Designing a minibinder against GreA

The target is transcription elongation factor GreA from Arachnia propionica.

Target sequence: MSETHSETVWLTQEAHDALEAELNHLKTVGRPEVSARIASAREEGDLSENGGYHAAREEQGQMEGRIRQLEHLLRTAQVGEATGAPDEVTPGRIVTVAFDGDADDTDTFLLGSREILGTDSSVDHAVSPQSPLGAAVLGRRVGDDVSYEAPNGRTLTVRIIKVSS

Starting binder: QKRTYTFELSAKEAKEFKKKLRILALKEQDPEYKEKPKFFKISFGGKTYEFKDLKELFDFYENFLEAVRKKIGELLKNPNEKYYFRFRVR

Folding the sequences together gives this model.
């Protein structure tokens, strides 16, 4: 079942290909290896106190979670150039914001999945559209003021200064 | 517990430390970041800083920003010189 088209993750072709390769590796190599370790541990007897069995089961859970995450991401992602008006904050664009109206207190980030950072050396961090900051700026334009909650419960206000692709 | 922090930083170093703290806080608010450290640890200028949770980290960050703001005129005039900062975190 596809998600609705109201939210779209943007990926470069390079990021998409790298994530697809990771997914294929997990499915074709990782999954069989963990399953074999679990099966081997079961054949050794009572498993209630077997640390190796429990570690393998935990690894399996984490890996299956990553597989589901990658399948969802690859199914819903758009690959290519950012879309929308030139000054609009959309996934895949580089955004600069100023904190609390202070033009000297800015942050520049890629709006998108942190999975993309390996392909873009112009910024050193990504902000997810699902994070408090990312959700607040998504769909806004240069000059807009938006607010989000800081980890300590305070409301922070940012102004969108620049959007580029 | 209240703590007093003392730093000797240039404008460049203060900017770098500010950015490290902000990025750490942003990652911890980001639902894509699923790993939850037992505590938050950051190394800068040969010192290591530990924080028990995001509230403590962000409280430290706000006080650091205020301390830098008070020195901003001096920092901009001589960006490579080191300046002494002192502040408390609640």
């Amino acid at each position: 079942m596809s998600e609705t088209h109201s939210e779209t993750v943007w990926l470069t072709q390079e990021a998409h290909d790298a994530l697809e390769a990771e997914l294929n590796h997990l499915k074709t190599v990782g999954r069989p290896e963990v399953s074999a370790r679990i099966a081997s541990a079961r054949e050794e007897g009572d498993l209630s106190e077997n640390g190796g069995y429990h570690a393998a089961r935990e690894e399996q859970g984490q890996m299956e979670g990553r597989i589901r995450q990658l399948e969802h991401l690859l199914r819903t992602a758009q690959v290519g150039e950012a879309t929308g008006a030139p000054d609009e904050v959309t996934p895949g664009r580089i955004v600069t914001v100023a904190f609390d109206g202070d033009a000297d207190d800015t942050d520049t980030f890629l709006l998108g999945s942190r999975e993309i950072l390996g392909t873009d050396s112009s910024v050193d961090h990504a902000v997810s559209p699902q994070s408090p900051l990312g959700a607040a700026v998504l769909g806004r334009r240069v000059g807009d003021d938006v607010s989000y909650e800081a980890p300590n419960g305070r409301t922070l206000t940012v102004r969108i200064i620049k959007v580029s692709s | 517990q209240k703590r007093t922090y003392t730093f000797e930083l240039s404008a460049k170093e203060a900017k770098e430390f500010k950015k490290k703290l902000r990025i750490l806080a942003l990652k911890e608010q980001d639902p894509e970041y699923k790993e939850k450290p037992k505590f938050f640890k950051i190394s800068f200028g040969g010192k290591t800083y530990e924080f028990k949770d995001l509230k403590e980290l962000f409280d430290f960050y706000e006080n650091f920003l205020e301390a830098v703001r008070k020195k901003i005129g001096e920092l901009l005039k001589n960006p490579n010189e080191k300046y002494y900062f002192r502040f408390r975190v609640r």

Every structure and binding outcome here comes from computation, not from measurement.

The first design is K19S+L54I+E62D. In the starting binder, our initial template, K19 forms a salt bridge with target D124, L54 rests on target P151, and E62 engages target N152 and R154. Do these mutations undermine what the template does well?

Prediction: No, the design keeps pace, and the template stays. S19 has no steady partner, I54 still meets target P151, and D62 keeps the hydrogen bond to target N152 and the salt bridge to R154, though not the packing.

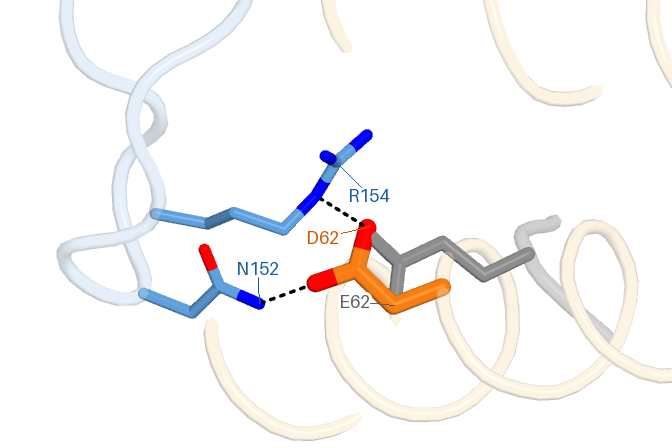
E62D beside target N152 and R154, with the old side chain gray, the new one orange and target residues blue. These views use one predicted model apiece and draw its polar contacts as dashes; the description keeps to bonds found in a majority of the models.

Is binding preserved with K19S alone, which removes the first-helix lysine paired with target D124?

Prediction: No, modelled binding is reduced, and the binder's placement becomes uncertain. The lost charge pair may matter, but the contacts do not explain why the same mutation is tolerated alongside L54I+E62D.

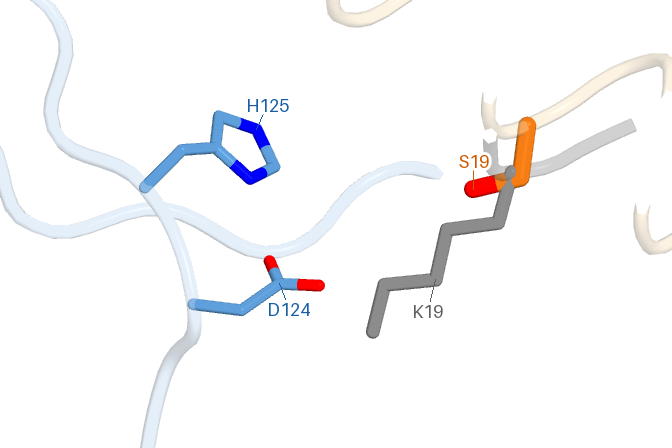
K19S near target D124 and H125.

In the binder's loop, P31 lies against target Q130 and S131. Does P31G lose affinity?

Prediction: Yes, affinity is expected to fall, and no reliable bound arrangement emerges. Proline restrains a backbone while glycine frees it, so the loop may lose its shape along with a packing surface.

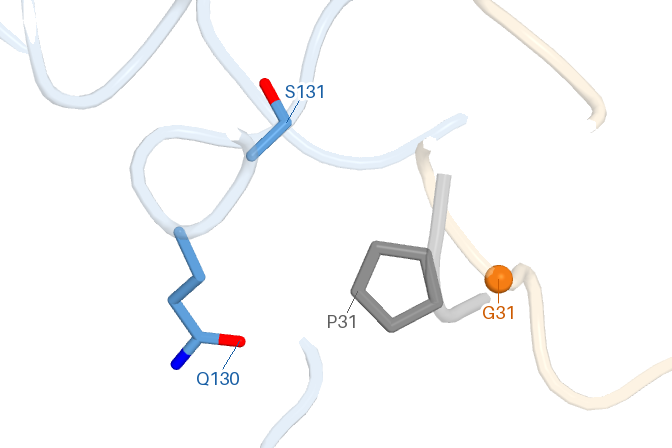
P31G with target Q130 and S131.

K19R puts arginine in place of the lysine facing target D124. Does it undermine the template?

Prediction: No, it comes out about level and is not adopted. R19 makes the same salt bridge, suggesting that either positive side chain can serve this aspartate.

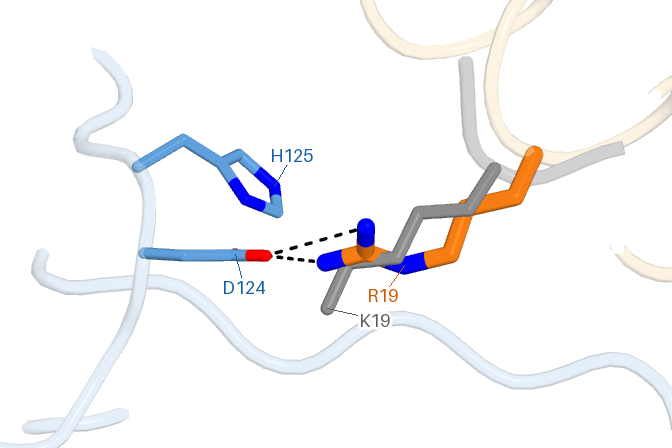
K19R beside target D124 and H125.

Next is R22N+D30L+E32Y. Binder R22 lies against target F99 and D107, pairs with D105 and hydrogen-bonds to the T106 backbone. Binder D30 bonds to the target's S128 backbone, and binder E32 to target S113 and the R114 backbone. Is binding preserved?

Prediction: No, computed binding is greatly reduced, with no trustworthy placement. Stripping polar contacts from helix and loop together is a plausible cause, but no single mutation can be blamed.

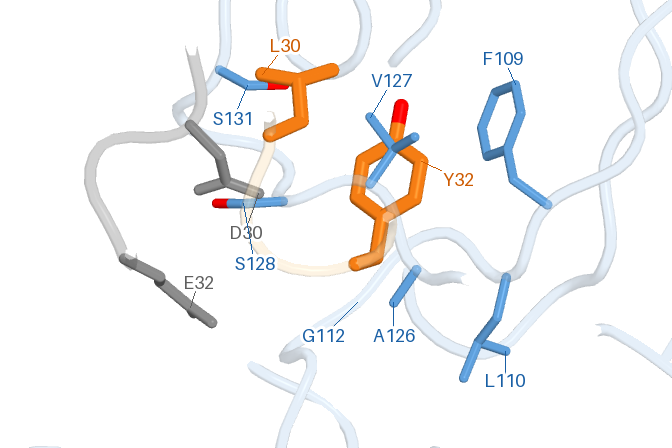
E32Y and D30L, overlaid on the template's pose, with target F109, L110, G112, A126, V127, S128 and S131.

Does R22T lose affinity by changing only the arginine that spans target F99 and D105 through D107?

Prediction: Yes, predicted affinity is lost, and the pose is unresolved. Threonine is short and neutral, so it probably cannot reproduce arginine's combination of a long packing surface and a charged tip.

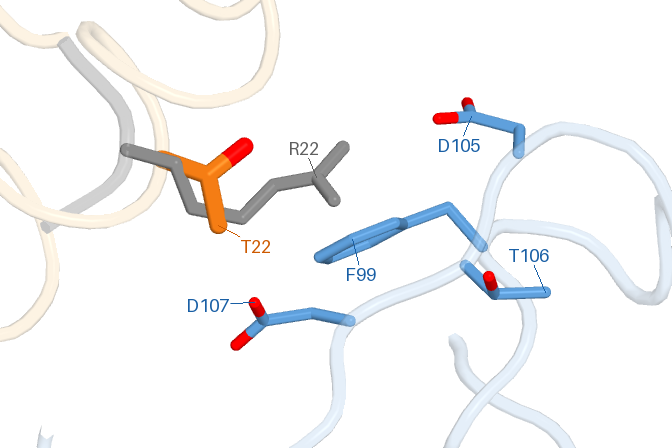
R22T with target F99, D105, T106 and D107.

E32Q swaps acid for amide at the loop position touching target S113, R114 and S128. Does it undermine the template?

Prediction: No, it builds on it and becomes the new template. Q32 hydrogen-bonds to the target backbone at G112 and R114 and nestles against S113, R114 and S128. Binder Y33 gains a bond to the target's A126 backbone, and binder E35 a salt bridge to target R114. A neutral side chain may settle here more easily, since burying a charge is costly.

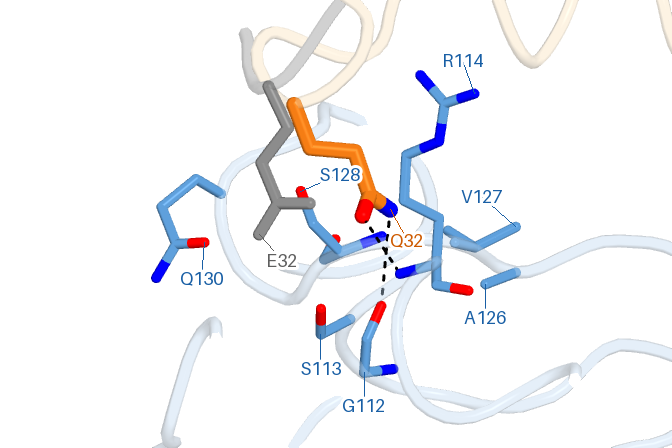
E32Q among target G112, S113, R114, A126, V127, S128 and Q130.

R22L+Q32V+F58I replaces the arginine paired with target D105, the new glutamine, and a second-helix ring lying on target A150, P151 and N152. Is binding preserved?

Prediction: No, modelled binding drops sharply, and the binder cannot be placed with confidence. These aliphatic side chains offer neither hydrogen bonds nor a broad ring, so several patches may suffer at once.

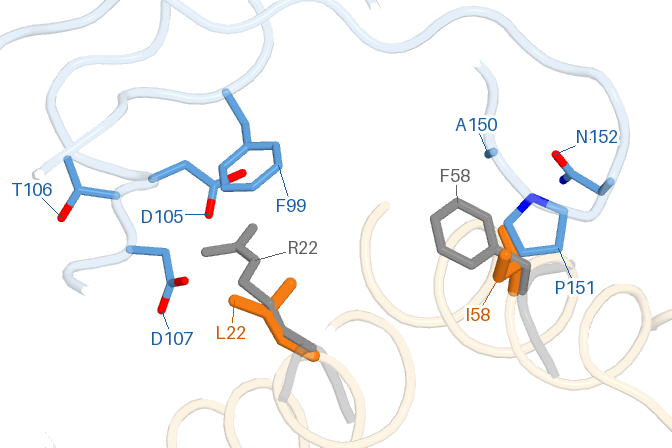
F58I and R22L, overlaid on the template's pose, with target F99, D105, T106, D107, A150, P151 and N152.

Binder Y33 leans on target R114 and bonds to the A126 backbone. Does Y33E lose affinity?

Prediction: Yes, computed affinity falls. E33 forms a salt bridge with target R114, but binder D30 loses its hold on the target's S128 backbone and S131, and binder Q32 its bond to target G112. Tyrosine may support the surrounding loop in a way that a new charge pair cannot replace.

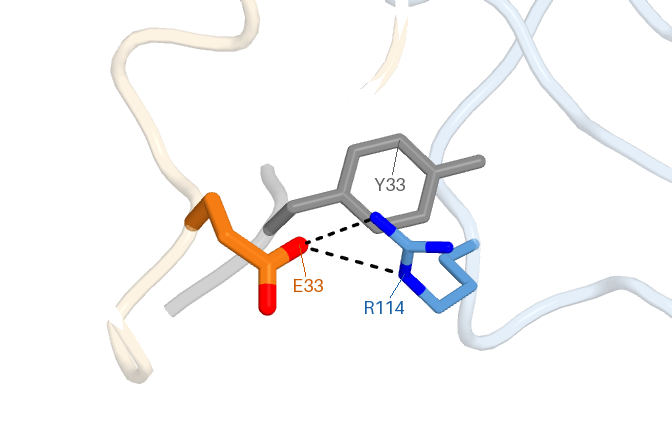
Y33E beside target R114, with the old binder overlaid on the new pose.

K19R+R22L+L26F alters the first helix, where K19 now only grazes target D124, R22 engages target F99 and D105 through D107, and L26 meets target L133. Does it undermine the template?

Prediction: Yes, it does. R19 pairs with target D107 and D124, and F26 reaches target F99 as well as L133. L22 keeps arginine's packing but loses its bonds to target D105 and T106. That loss may outweigh the gains, consistent with R22T, although this design does not isolate it.

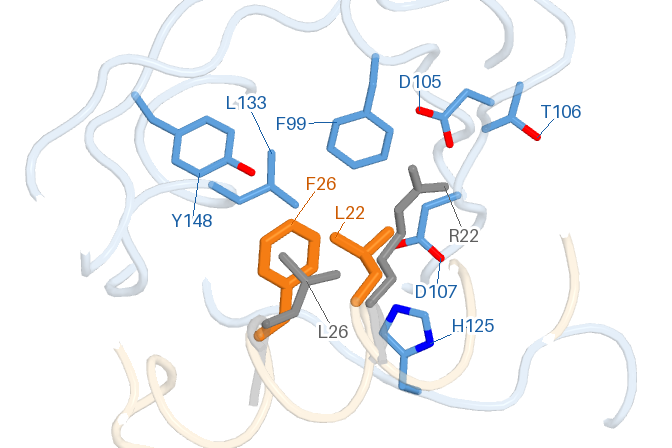
R22L and L26F with target F99, D105, T106, D107, H125, L133 and Y148.

On the second helix, E62 lies against target R154 and forms a salt bridge with it. Is binding preserved with E62L?

Prediction: Preserved and greatly improved in the model, so E62L joins the template. L62 contacts target R154 and L156, while binder F58 lets go of L156 and binder E35 loses its bridge to target R114. Arginine's hydrocarbon stem and the nearby leucine probably form a patch that rewards nonpolar packing more than an exposed charge pair.

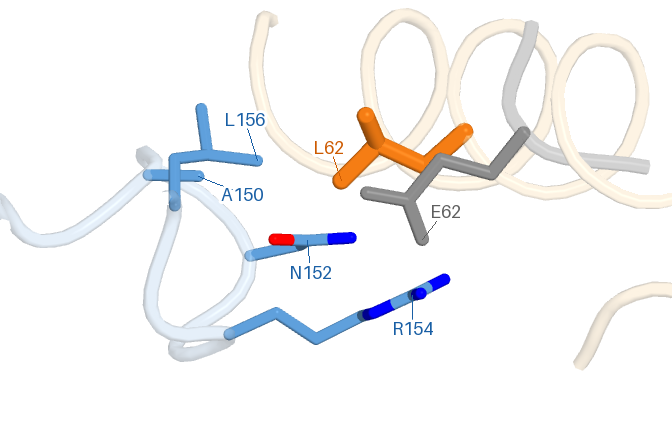
E62L with target A150, N152, R154 and L156.

Binder Q32 bonds to the target backbone at G112 and R114, and binder K55 touches target N152. Does Q32F+K55N lose affinity?

Prediction: Yes, expected affinity declines. N55 still touches target N152, but F32 moves to target V9, H72 and L73. Binder Y33 gains a bond to target E115, yet binder D30 loses its bonds to target S128 and its contact with S131, and binder K27 sits near the like-charged target R114. The bulky ring may be displacing the loop.

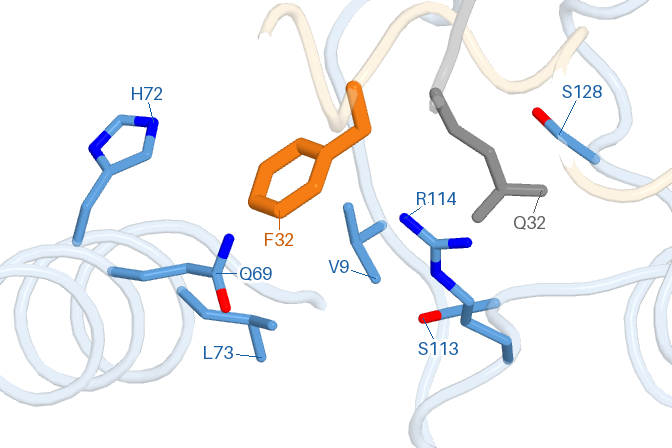
Q32F with target V9, Q69, H72, L73, S113, R114 and S128.

R22Y+Q29Y+F58W changes the arginine at target D105, the glutamine against target P132, and the phenylalanine over target A150 through N152. Does it undermine the template?

Prediction: Yes, severely, leaving no dependable pose. The large rings may crowd the interface while position 22 loses its charge, but their separate effects are unknown.

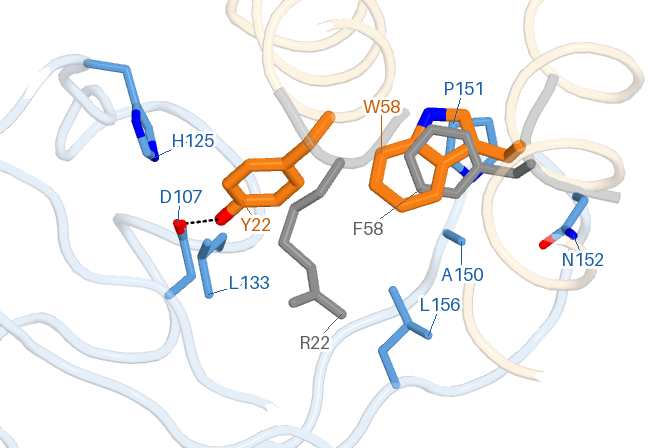
R22Y and F58W with target D107, H125, L133, A150, P151, N152 and L156.

In the current template, K19 pairs with target D124, D30 bonds to target S128, and R69 forms salt bridges with target D100, D102 and D105. Is binding preserved with K19P+D30Y+R69L?

Prediction: No, predicted binding is far weaker and the bound geometry is unclear. Each mutation removes a charged contact residue, and proline may also distort the first helix, so any of them could contribute.

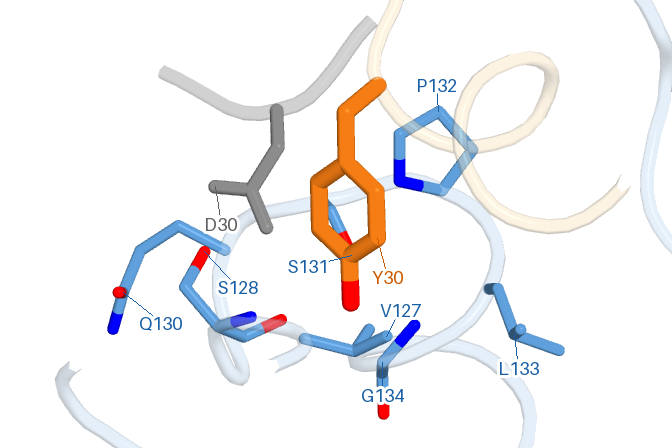
D30Y, overlaid on the template's pose, with target V127, S128 and Q130 through G134.

Binder Q29 rests on target P132, while I72, on the binder's second helix, has no lasting target contact. Does Q29E+I72R lose affinity?

Prediction: No, it gains predicted affinity, and both mutations enter the template. E29 still rests on target P132, and R72 adds a salt bridge to target D102. More positive charge beside this acidic loop is a likely explanation, though neither mutation is tested alone.

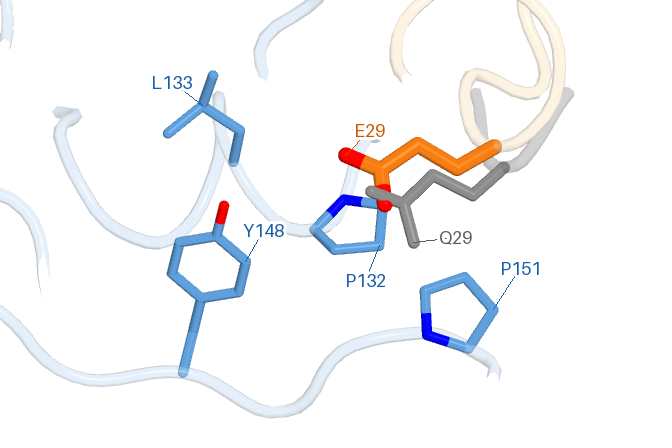
Q29E with target P132, L133, Y148 and P151.

On the first helix, I23 sits against target H125. Does I23F undermine the template?

Prediction: Yes, it sets it back. F23 still meets target H125, but neighboring binder R22 no longer lies against target D107. The larger ring may disturb that arginine without finding a new partner of its own.

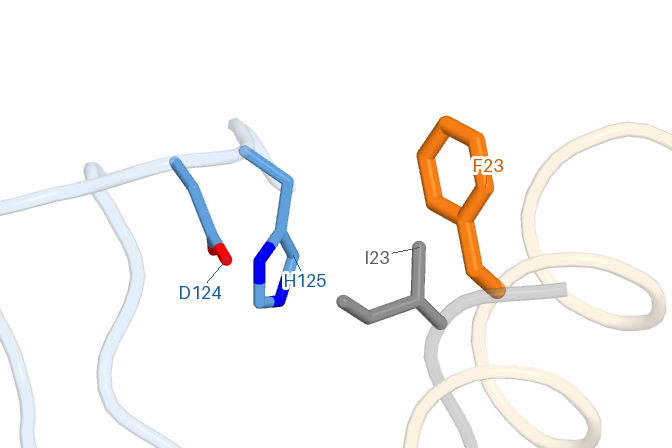
I23F beside target D124 and H125.

Now consider F7I+Q32I+L65M. F7, in a binder strand, has no steady target partner, Q32 bonds to the target backbone at G112 and R114, and binder L65 just brushes target D105. Is binding preserved?

Prediction: Preserved and improved in the model, and all three mutations are kept. I7 still lacks a steady contact, M65 settles against target D105, and I32 fits against target S113, S128 and Q130 without glutamine's hydrogen bonds. Binder K19 gains a bridge to target D107, while binder Y33 loses its bond to target A126. Neutrality and fit may matter more than hydrogen bonding at position 32, but the gain cannot be assigned to one mutation.

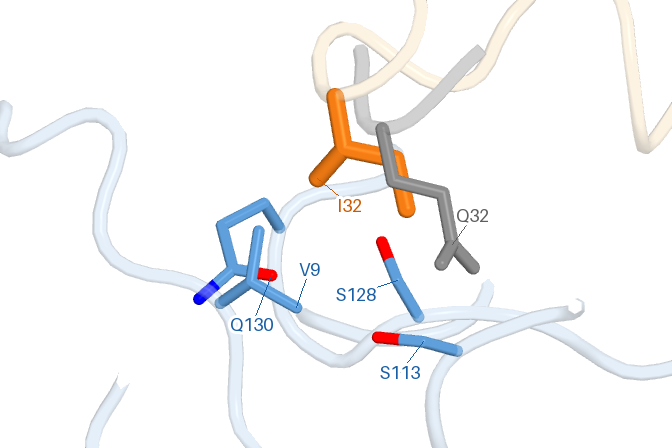
Q32I with target V9, S113, S128 and Q130, the old binder overlaid on the new pose.

This last design is the best overall. It carries F7I+Q29E+Q32I+E62L+L65M+I72R, has a confidently modelled interface, and is predicted to bind far better than the starting binder.

Final binder: QKRTYTIELSAKEAKEFKKKLRILALKEEDPIYKEKPKFFKISFGGKTYEFKDLKELFDFYLNFMEAVRKKRGELLKNPNEKYYFRFRVR

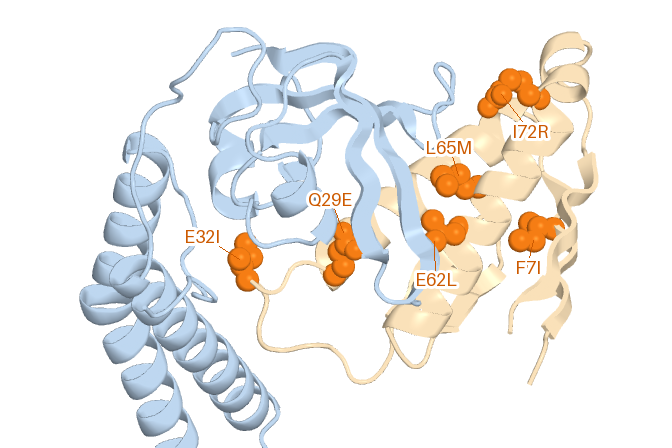
The final complex, with the target pale blue, the binder pale orange and side chains that differ from the start as orange spheres.

The predictions favor positive side chains facing the target's aspartates. On the binder's first helix, K18 and R22 pair with target D105, and K19 with target D107 and D124. Position 19 accepts lysine or arginine. Position 22 appears to need arginine, which also reaches target F99 and the T106 backbone, as every design replacing it fares worse. On the second helix, binder R69 and R72 together cover target D100, D102 and D105.

They also favor well-fitted nonpolar packing: binder I23 on target H125, L26 on target V127 and L133, L54 and F58 around target P151, and M65 against target D105. Leucine at binder position 62, against target R154 and L156, gives the clearest single gain. In the binder's loop, the preferred pattern is D30 bonded to target S128, a rigid P31, a neutral, moderately sized residue such as glutamine or isoleucine at 32, and Y33 against target R114.

The predictions argue against glycine at binder position 31, glutamate at 33 and phenylalanine at 23. Replacing D30 or F58, placing an aromatic ring at 32, or putting proline in the first helix also accompanies poorer results, though only in combinations. A new salt bridge is not automatically a gain, so check what happens to the contacts around it.